Antibody Fv design against a Ceratobasidium Copia-like polyprotein

The target was a Copia-like retrotransposon polyprotein from Ceratobasidium sp. AG-Ba, of which this sequence may be a single domain. The site spanned several helical segments and a short connecting loop.

Target sequence: MSNTGGTTGGTTAPNPNSSPLTTTAVLPSSSGSIRIPPLRGSENWRIWRVRMEDLLGELELMEYVDGMKAKPSTGASSLADWQKSDRKARGIIRRCVDDTVMTNILACETSSDVWTQLKQLYKVADIVAIIELR

Starting Fv: VH: QVQLQQSGPGLVKPSGTLSLTCAVSGAFDPDDYFLSWVRQSPGRGLEWIGGIFNGGITLYSPSLKSRVTMSVDQPKNQFSLHLTSVTAADTAVYYCARRQNGEEYWGQGTLVTVSS VL: DIQLTQSPSSLSVSVGDRVTITCRASQAIGLLSAWYQQKPGKAPKLLLYAADKLASGVPSRFSGSGSGTDFTLTISSLQPEDFATYYCQHFMGGIFFGGGTKVEIK

All structures and binding outcomes here came from computation, not measurement. Numbering is sequential along each chain. Binder residues are marked VH or VL, and unmarked residues belong to the target.

In the starting model, VH Asp29 and VH Asp32 paired with a basic patch at Arg87 and Arg90. Hydrophobic side chains from both chains covered the loop at Leu106 and Ala107, CDR-H3 met Glu109, and CDR-L1 lay along the helix bearing Gln117. Each round began from the best design so far.

1. The first round tried VL Y49G/K53Y/F91W. Framework residue VL Tyr49 had no lasting target contact, VL Lys53 formed a salt bridge with Asp113, and VL Phe91 rested on Ala107. Predicted binding was about the same, so the starting design stayed. In a shifted pose, VL Trp91 hydrogen-bonded to the Thr103 backbone and covered Asn104, Leu106 and Ala107. Losing the salt bridge and some CDR-L1 contacts may have offset that gain.

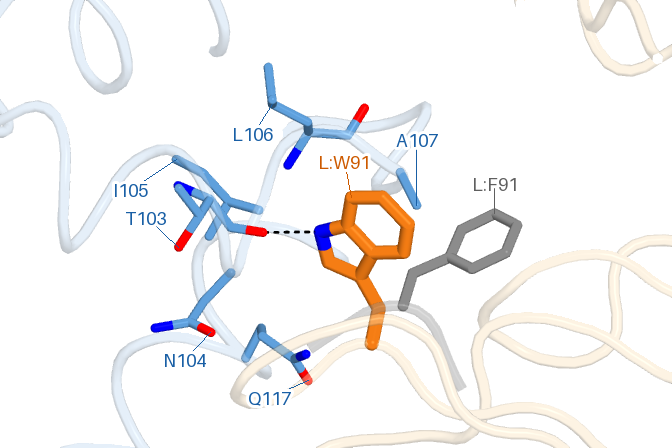
VL F91W near target Thr103 to Ala107, with the old binder laid onto the new pose, the old side chain gray, the new one orange and target residues blue. These views use one predicted model apiece and draw its polar contacts as dashes; a bond that most other predictions lack is treated as absent in the text.

2. VH L59G/R99L was combined with VL G30P. VH Leu59 had packed against Leu106, VH Arg99 had grazed Glu109, and VL Gly30 had lightly touched Gln117, Gln120 and Leu121. Predicted affinity was far lower. The complex could not be modelled reliably. Lost packing at Leu106 or a stiffened CDR-L1 could have contributed, but these effects were not separated.

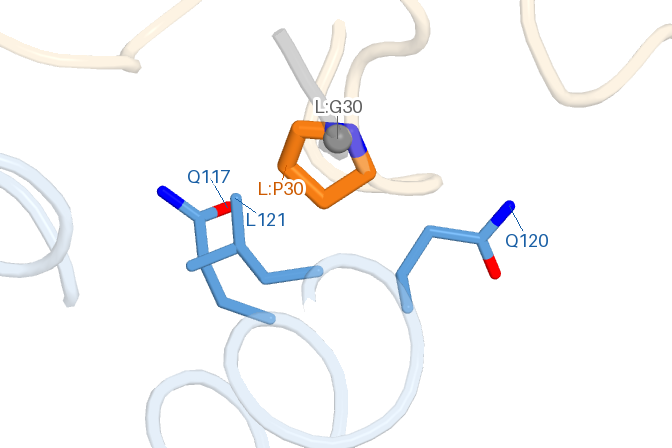
VL G30P beside target Gln117, Gln120 and Leu121.

3. VL Y49P replaced the framework tyrosine, which had no persistent contact with the target. The variant was expected to be a weaker binder, and its placement was uncertain. Since glycine had been tolerated here in round 1, proline's backbone constraint seemed a likelier cause than loss of the ring.

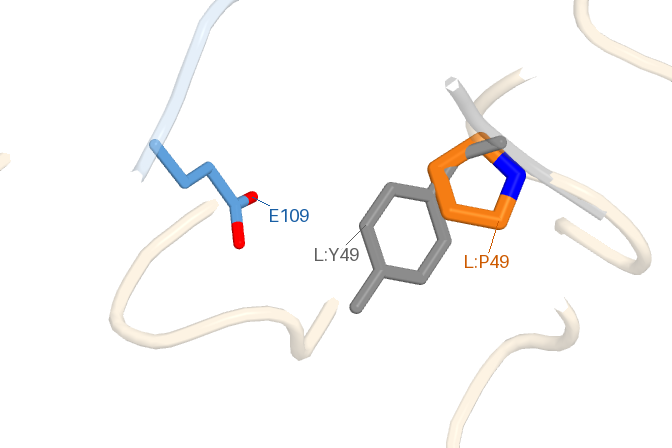
VL Y49P and target Glu109, with the variant laid onto the earlier pose.

4. VH N101G removed the side chain of a CDR-H3 residue that made a backbone hydrogen bond to Glu109. Predicted binding was much weaker, with no dependable pose. Glycine can make the same bond, so its flexibility may have unsettled the loop that presented it.

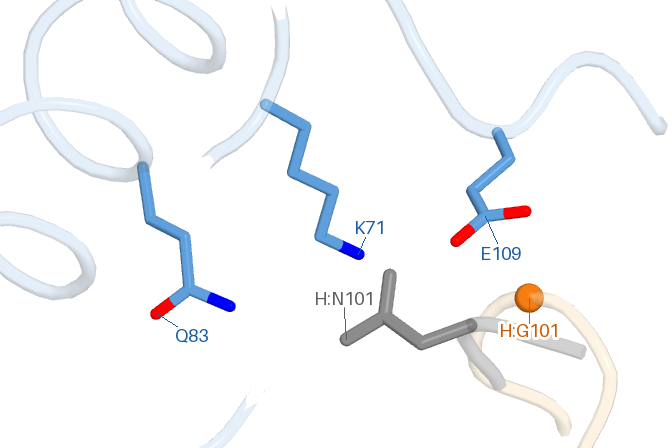
VH N101G with target Lys71, Gln83 and Glu109.

5. VH F53M exchanged the CDR-H2 ring lying against Leu106 for a flexible hydrophobic chain. This gave far lower predicted affinity. No trustworthy complex emerged, suggesting that the ring's flat, rigid shape mattered beyond its hydrophobicity.

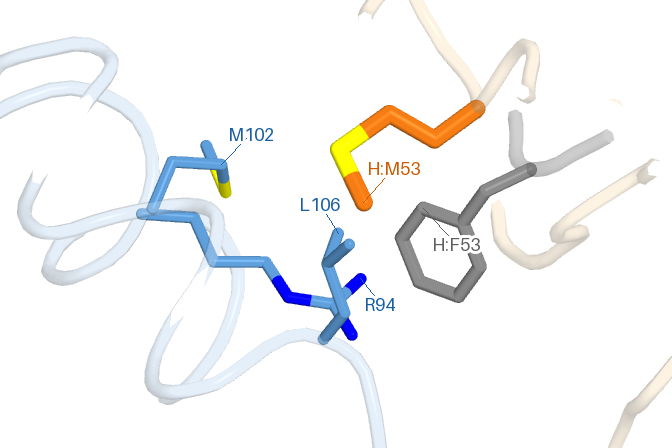
VH F53M among target Arg94, Met102 and Leu106.

6. VL G30D/L31T/L32F rewrote part of CDR-L1. Next to the lightly engaged VL Gly30, VL Leu31 had touched Thr116 and made backbone hydrogen bonds to Gln117 and Gln120, while VL Leu32 had met Ala107, Cys108 and Gln117. A much weaker binder was predicted, and it could not be placed with confidence. Added polarity and a larger ring may have suited this close-fitting stretch poorly.

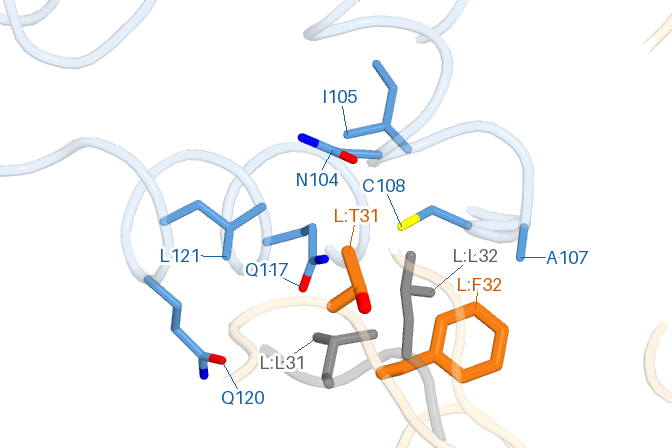
VL L31T/L32F near target Ala107, Cys108, Gln117 and Gln120, overlaid on the earlier pose.

7. VL L31I changed only the leucine beside Thr116, moving its branch closer to the backbone. Predicted binding was stronger, and this became the best design so far. VL Ile31 packed against Asp113, Thr116 and Gln117, keeping the backbone bond to Gln117 but not Gln120. VL Gly93 also gained a backbone-to-backbone hydrogen bond with Thr103. Isoleucine's shape probably fitted the helix surface more closely.

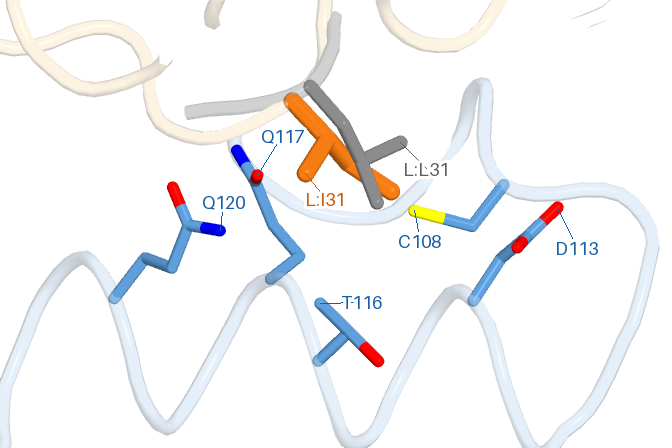
VL L31I beside target Asp113, Thr116, Gln117 and Gln120.

8. VH N101D put a charge on a residue that now hydrogen-bonded to Lys71 as well as, through its backbone, to Glu109. Predicted affinity hardly changed, and asparagine was retained. VH Asp101 kept the backbone bond and formed a salt bridge with Lys71, but sat near the like charge of Glu109. Attraction and repulsion may have cancelled.

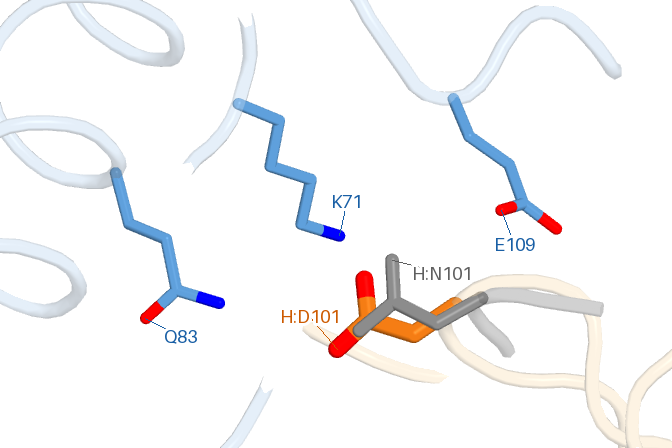
VH N101D with target Lys71, Gln83 and Glu109.

9. VL G30H/L32R/G93N replaced the glycine skimming the Gln117 helix, the leucine on Ala107, Cys108 and Gln117, and the glycine bonded to Thr103. The result was expected to be a far weaker binder. With no reliable pose, the cause remained open, though crowding at either glycine or a charge at the leucine's packing site was plausible.

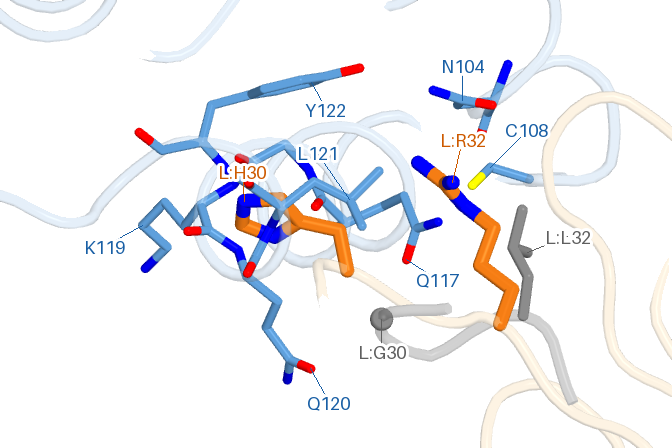
VL G30H/L32R near target Cys108 and Gln117 to Tyr122, overlaid on the earlier pose.

10. VH N54D accompanied VL G30Y/I31A. VH Asn54 had hydrogen-bonded to Arg94, VL Gly30 had brushed the Gln117 helix, and VL Ile31 had packed along it. Predicted affinity was much lower. The pose moved, with VH Asp54 forming salt bridges to Arg90 and Arg94 and VL Tyr30 meeting Leu121. However, VL Ala31 scarcely reached Gln117, and the backbone bonds from VL Ile29 and VL Gly93 disappeared. The new contacts apparently could not compensate for the loosened light chain.

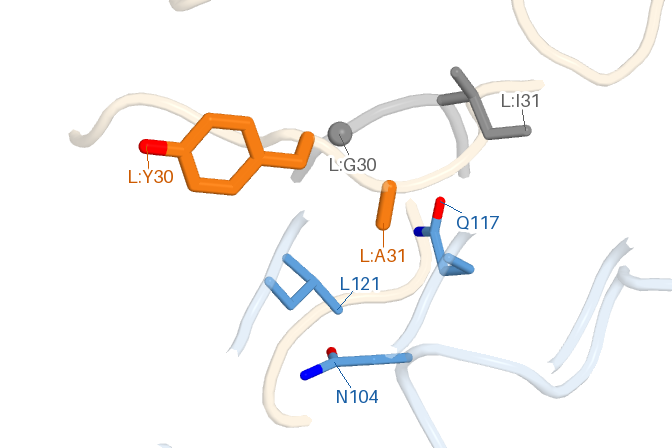
VL G30Y/I31A with target Asn104, Gln117 and Leu121, the old binder laid onto the new pose.

11. VL D52S/F91S/G94S introduced three serines. Of the replaced residues, only VL Phe91 had a steady target contact, with Ala107. Stronger binding was predicted, and all three substitutions were carried forward. VL Ser91 only grazed Ala107, the other two serines made no lasting contact, and VL Leu32 lost its packing against Cys108. The contacts did not explain the gain.

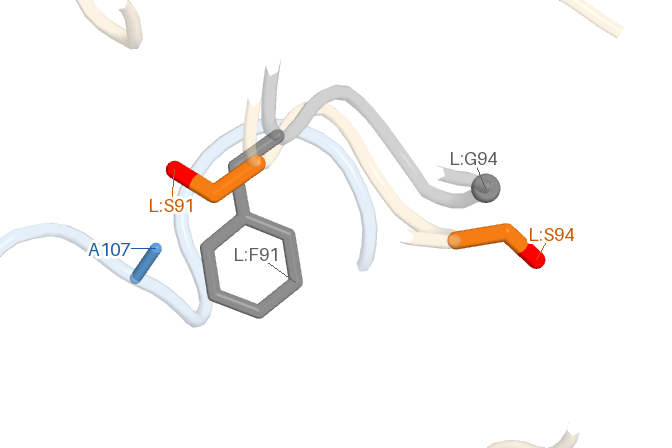
VL F91S/G94S with target Ala107.

12. VH G56E was paired with VL S91R. VH Gly56 had no stable target contact, and VL Ser91 just reached Ala107. Predicted affinity was higher, making this the best design so far. VL Arg91 packed against Ala107, while VH Glu56 found no steady partner. Salt bridges formed from VH Asp31 to Arg90 and VH Asp32 to Arg94, as VH Asp29 released Arg87 and VH Asn54 released Arg94. Either the restored packing or the rearranged charge pairs could have helped, and neither substitution was tested alone.

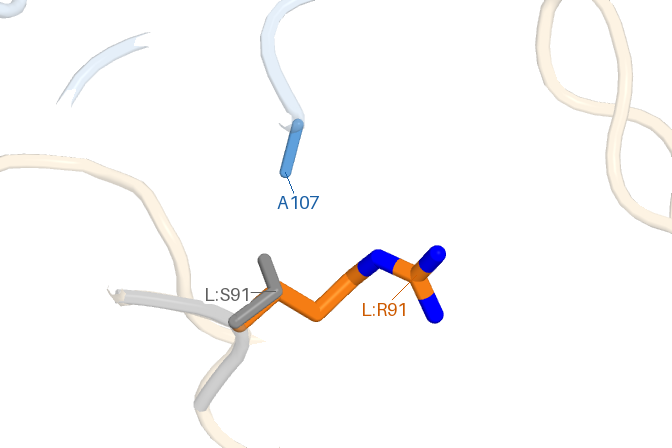
VL S91R with target Ala107.

13. VL I31Y put an aromatic ring where isoleucine had contacted Asp113, Thr116 and Gln117. Predicted binding became far weaker. Yet VL Tyr31 kept those contacts and added a hydrogen bond to Asp113, and VL Leu32 regained Cys108. The contacts offered no explanation, although the bulkier ring may have strained the fit.

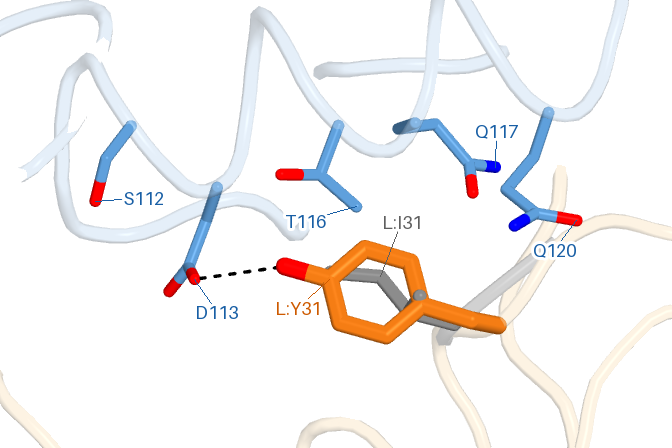
VL I31Y beside target Asp113, Thr116 and Gln117.

14. VH I57N/N101H was tried with VL R91T. VH Ile57 had lain against Leu106, VH Asn101 had made its backbone bond to Glu109, and VL Arg91 had covered Ala107. This design was expected to be a weaker binder. Both new VH residues kept those contacts, but VL Thr91 hardly reached Ala107. The salt bridges gained in round 12 vanished, as did one between VH Arg99 and Glu109. These losses may have outweighed a restored bridge to Arg87 and extra VH packing on the target loop.

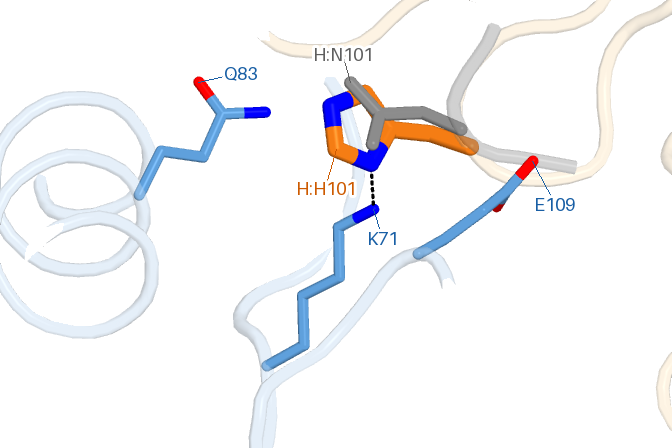
VH N101H with target Lys71, Gln83 and Glu109.

15. VH P30A replaced a CDR-H1 proline in glancing contact with Arg87. Predicted binding was essentially unchanged, and the substitution was not kept. Alanine touched Arg87 just as lightly, suggesting that the proline ring contributed little.

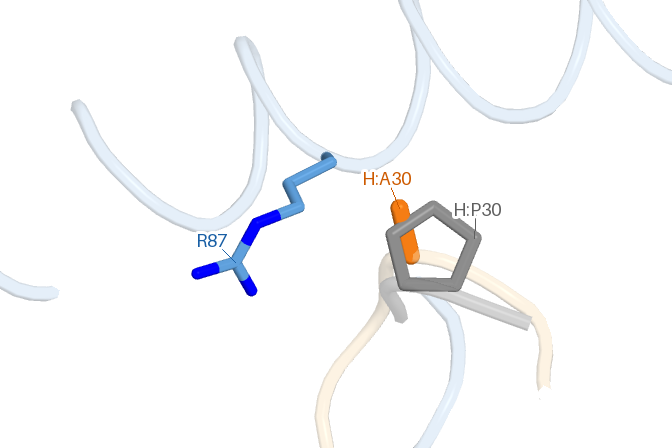
VH P30A beside target Arg87.

16. VL L32V shortened the side chain resting on Ala107 and Gln117. Predicted affinity stayed about level, so leucine remained. Valine reached both residues, and a smaller aliphatic group therefore appeared sufficient.

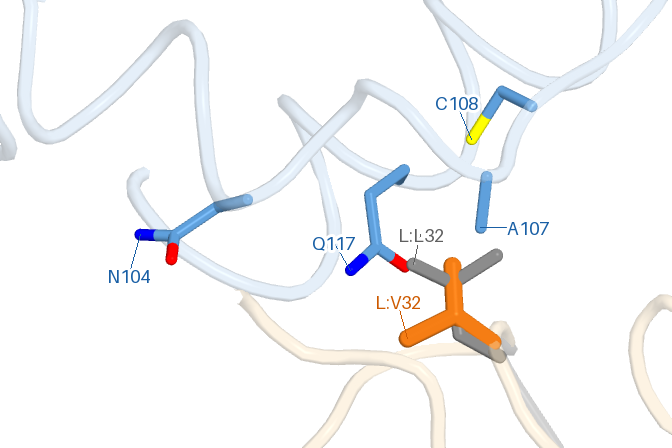
VL L32V among target Asn104, Ala107, Cys108 and Gln117.

The overall best design came from round 12 and carried VH G56E with VL L31I/D52S/F91R/G94S. Its interface was modelled with confidence, and its predicted binding was far stronger than that of the starting Fv.

Final Fv: VH: QVQLQQSGPGLVKPSGTLSLTCAVSGAFDPDDYFLSWVRQSPGRGLEWIGGIFNGEITLYSPSLKSRVTMSVDQPKNQFSLHLTSVTAADTAVYYCARRQNGEEYWGQGTLVTVSS VL: DIQLTQSPSSLSVSVGDRVTITCRASQAIGILSAWYQQKPGKAPKLLLYAASKLASGVPSRFSGSGSGTDFTLTISSLQPEDFATYYCQHRMGSIFFGGGTKVEIK

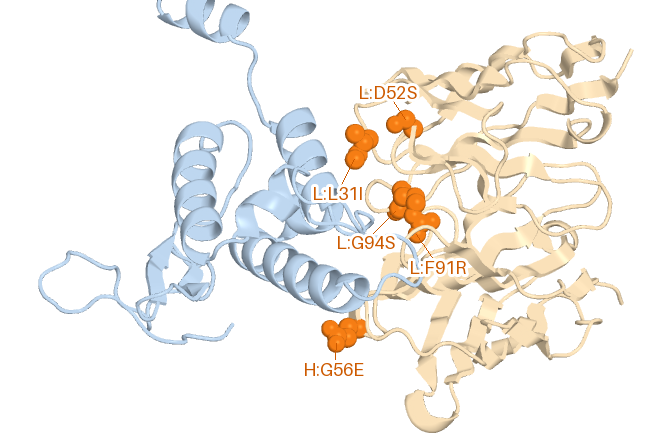
The final complex, with the target pale blue, the binder pale orange and side chains that differ from the start as orange spheres.

Against this target, the predictions favored medium-sized aliphatic side chains along the Gln117 helix: isoleucine at VL 31, the only improvement traced to a single substitution, and leucine or valine at VL 32. They favored an aromatic ring at VH 53 against Leu106, where VH Ile57 also packed. VL Met92 covered Asn104 and Leu121, and VL Arg91 covered Ala107, though that position accepted varied side chains in combined substitutions. Complementary charges surrounded this packing, with VH Asp31 and VH Asp32 at the Arg90 and Arg94 patch, VH Arg99 at Glu109, and VL Lys53 at Asp113. Asparagine or aspartate suited VH 101, whose backbone bonded to Glu109.

The predictions disfavored glycine at VH 101, methionine at VH 53, tyrosine at VL 31 and proline at VL 49. Every variant replacing VL Gly30 was also predicted to bind far more weakly, although each carried other substitutions. An added hydrogen bond or salt bridge did not by itself ensure higher predicted affinity.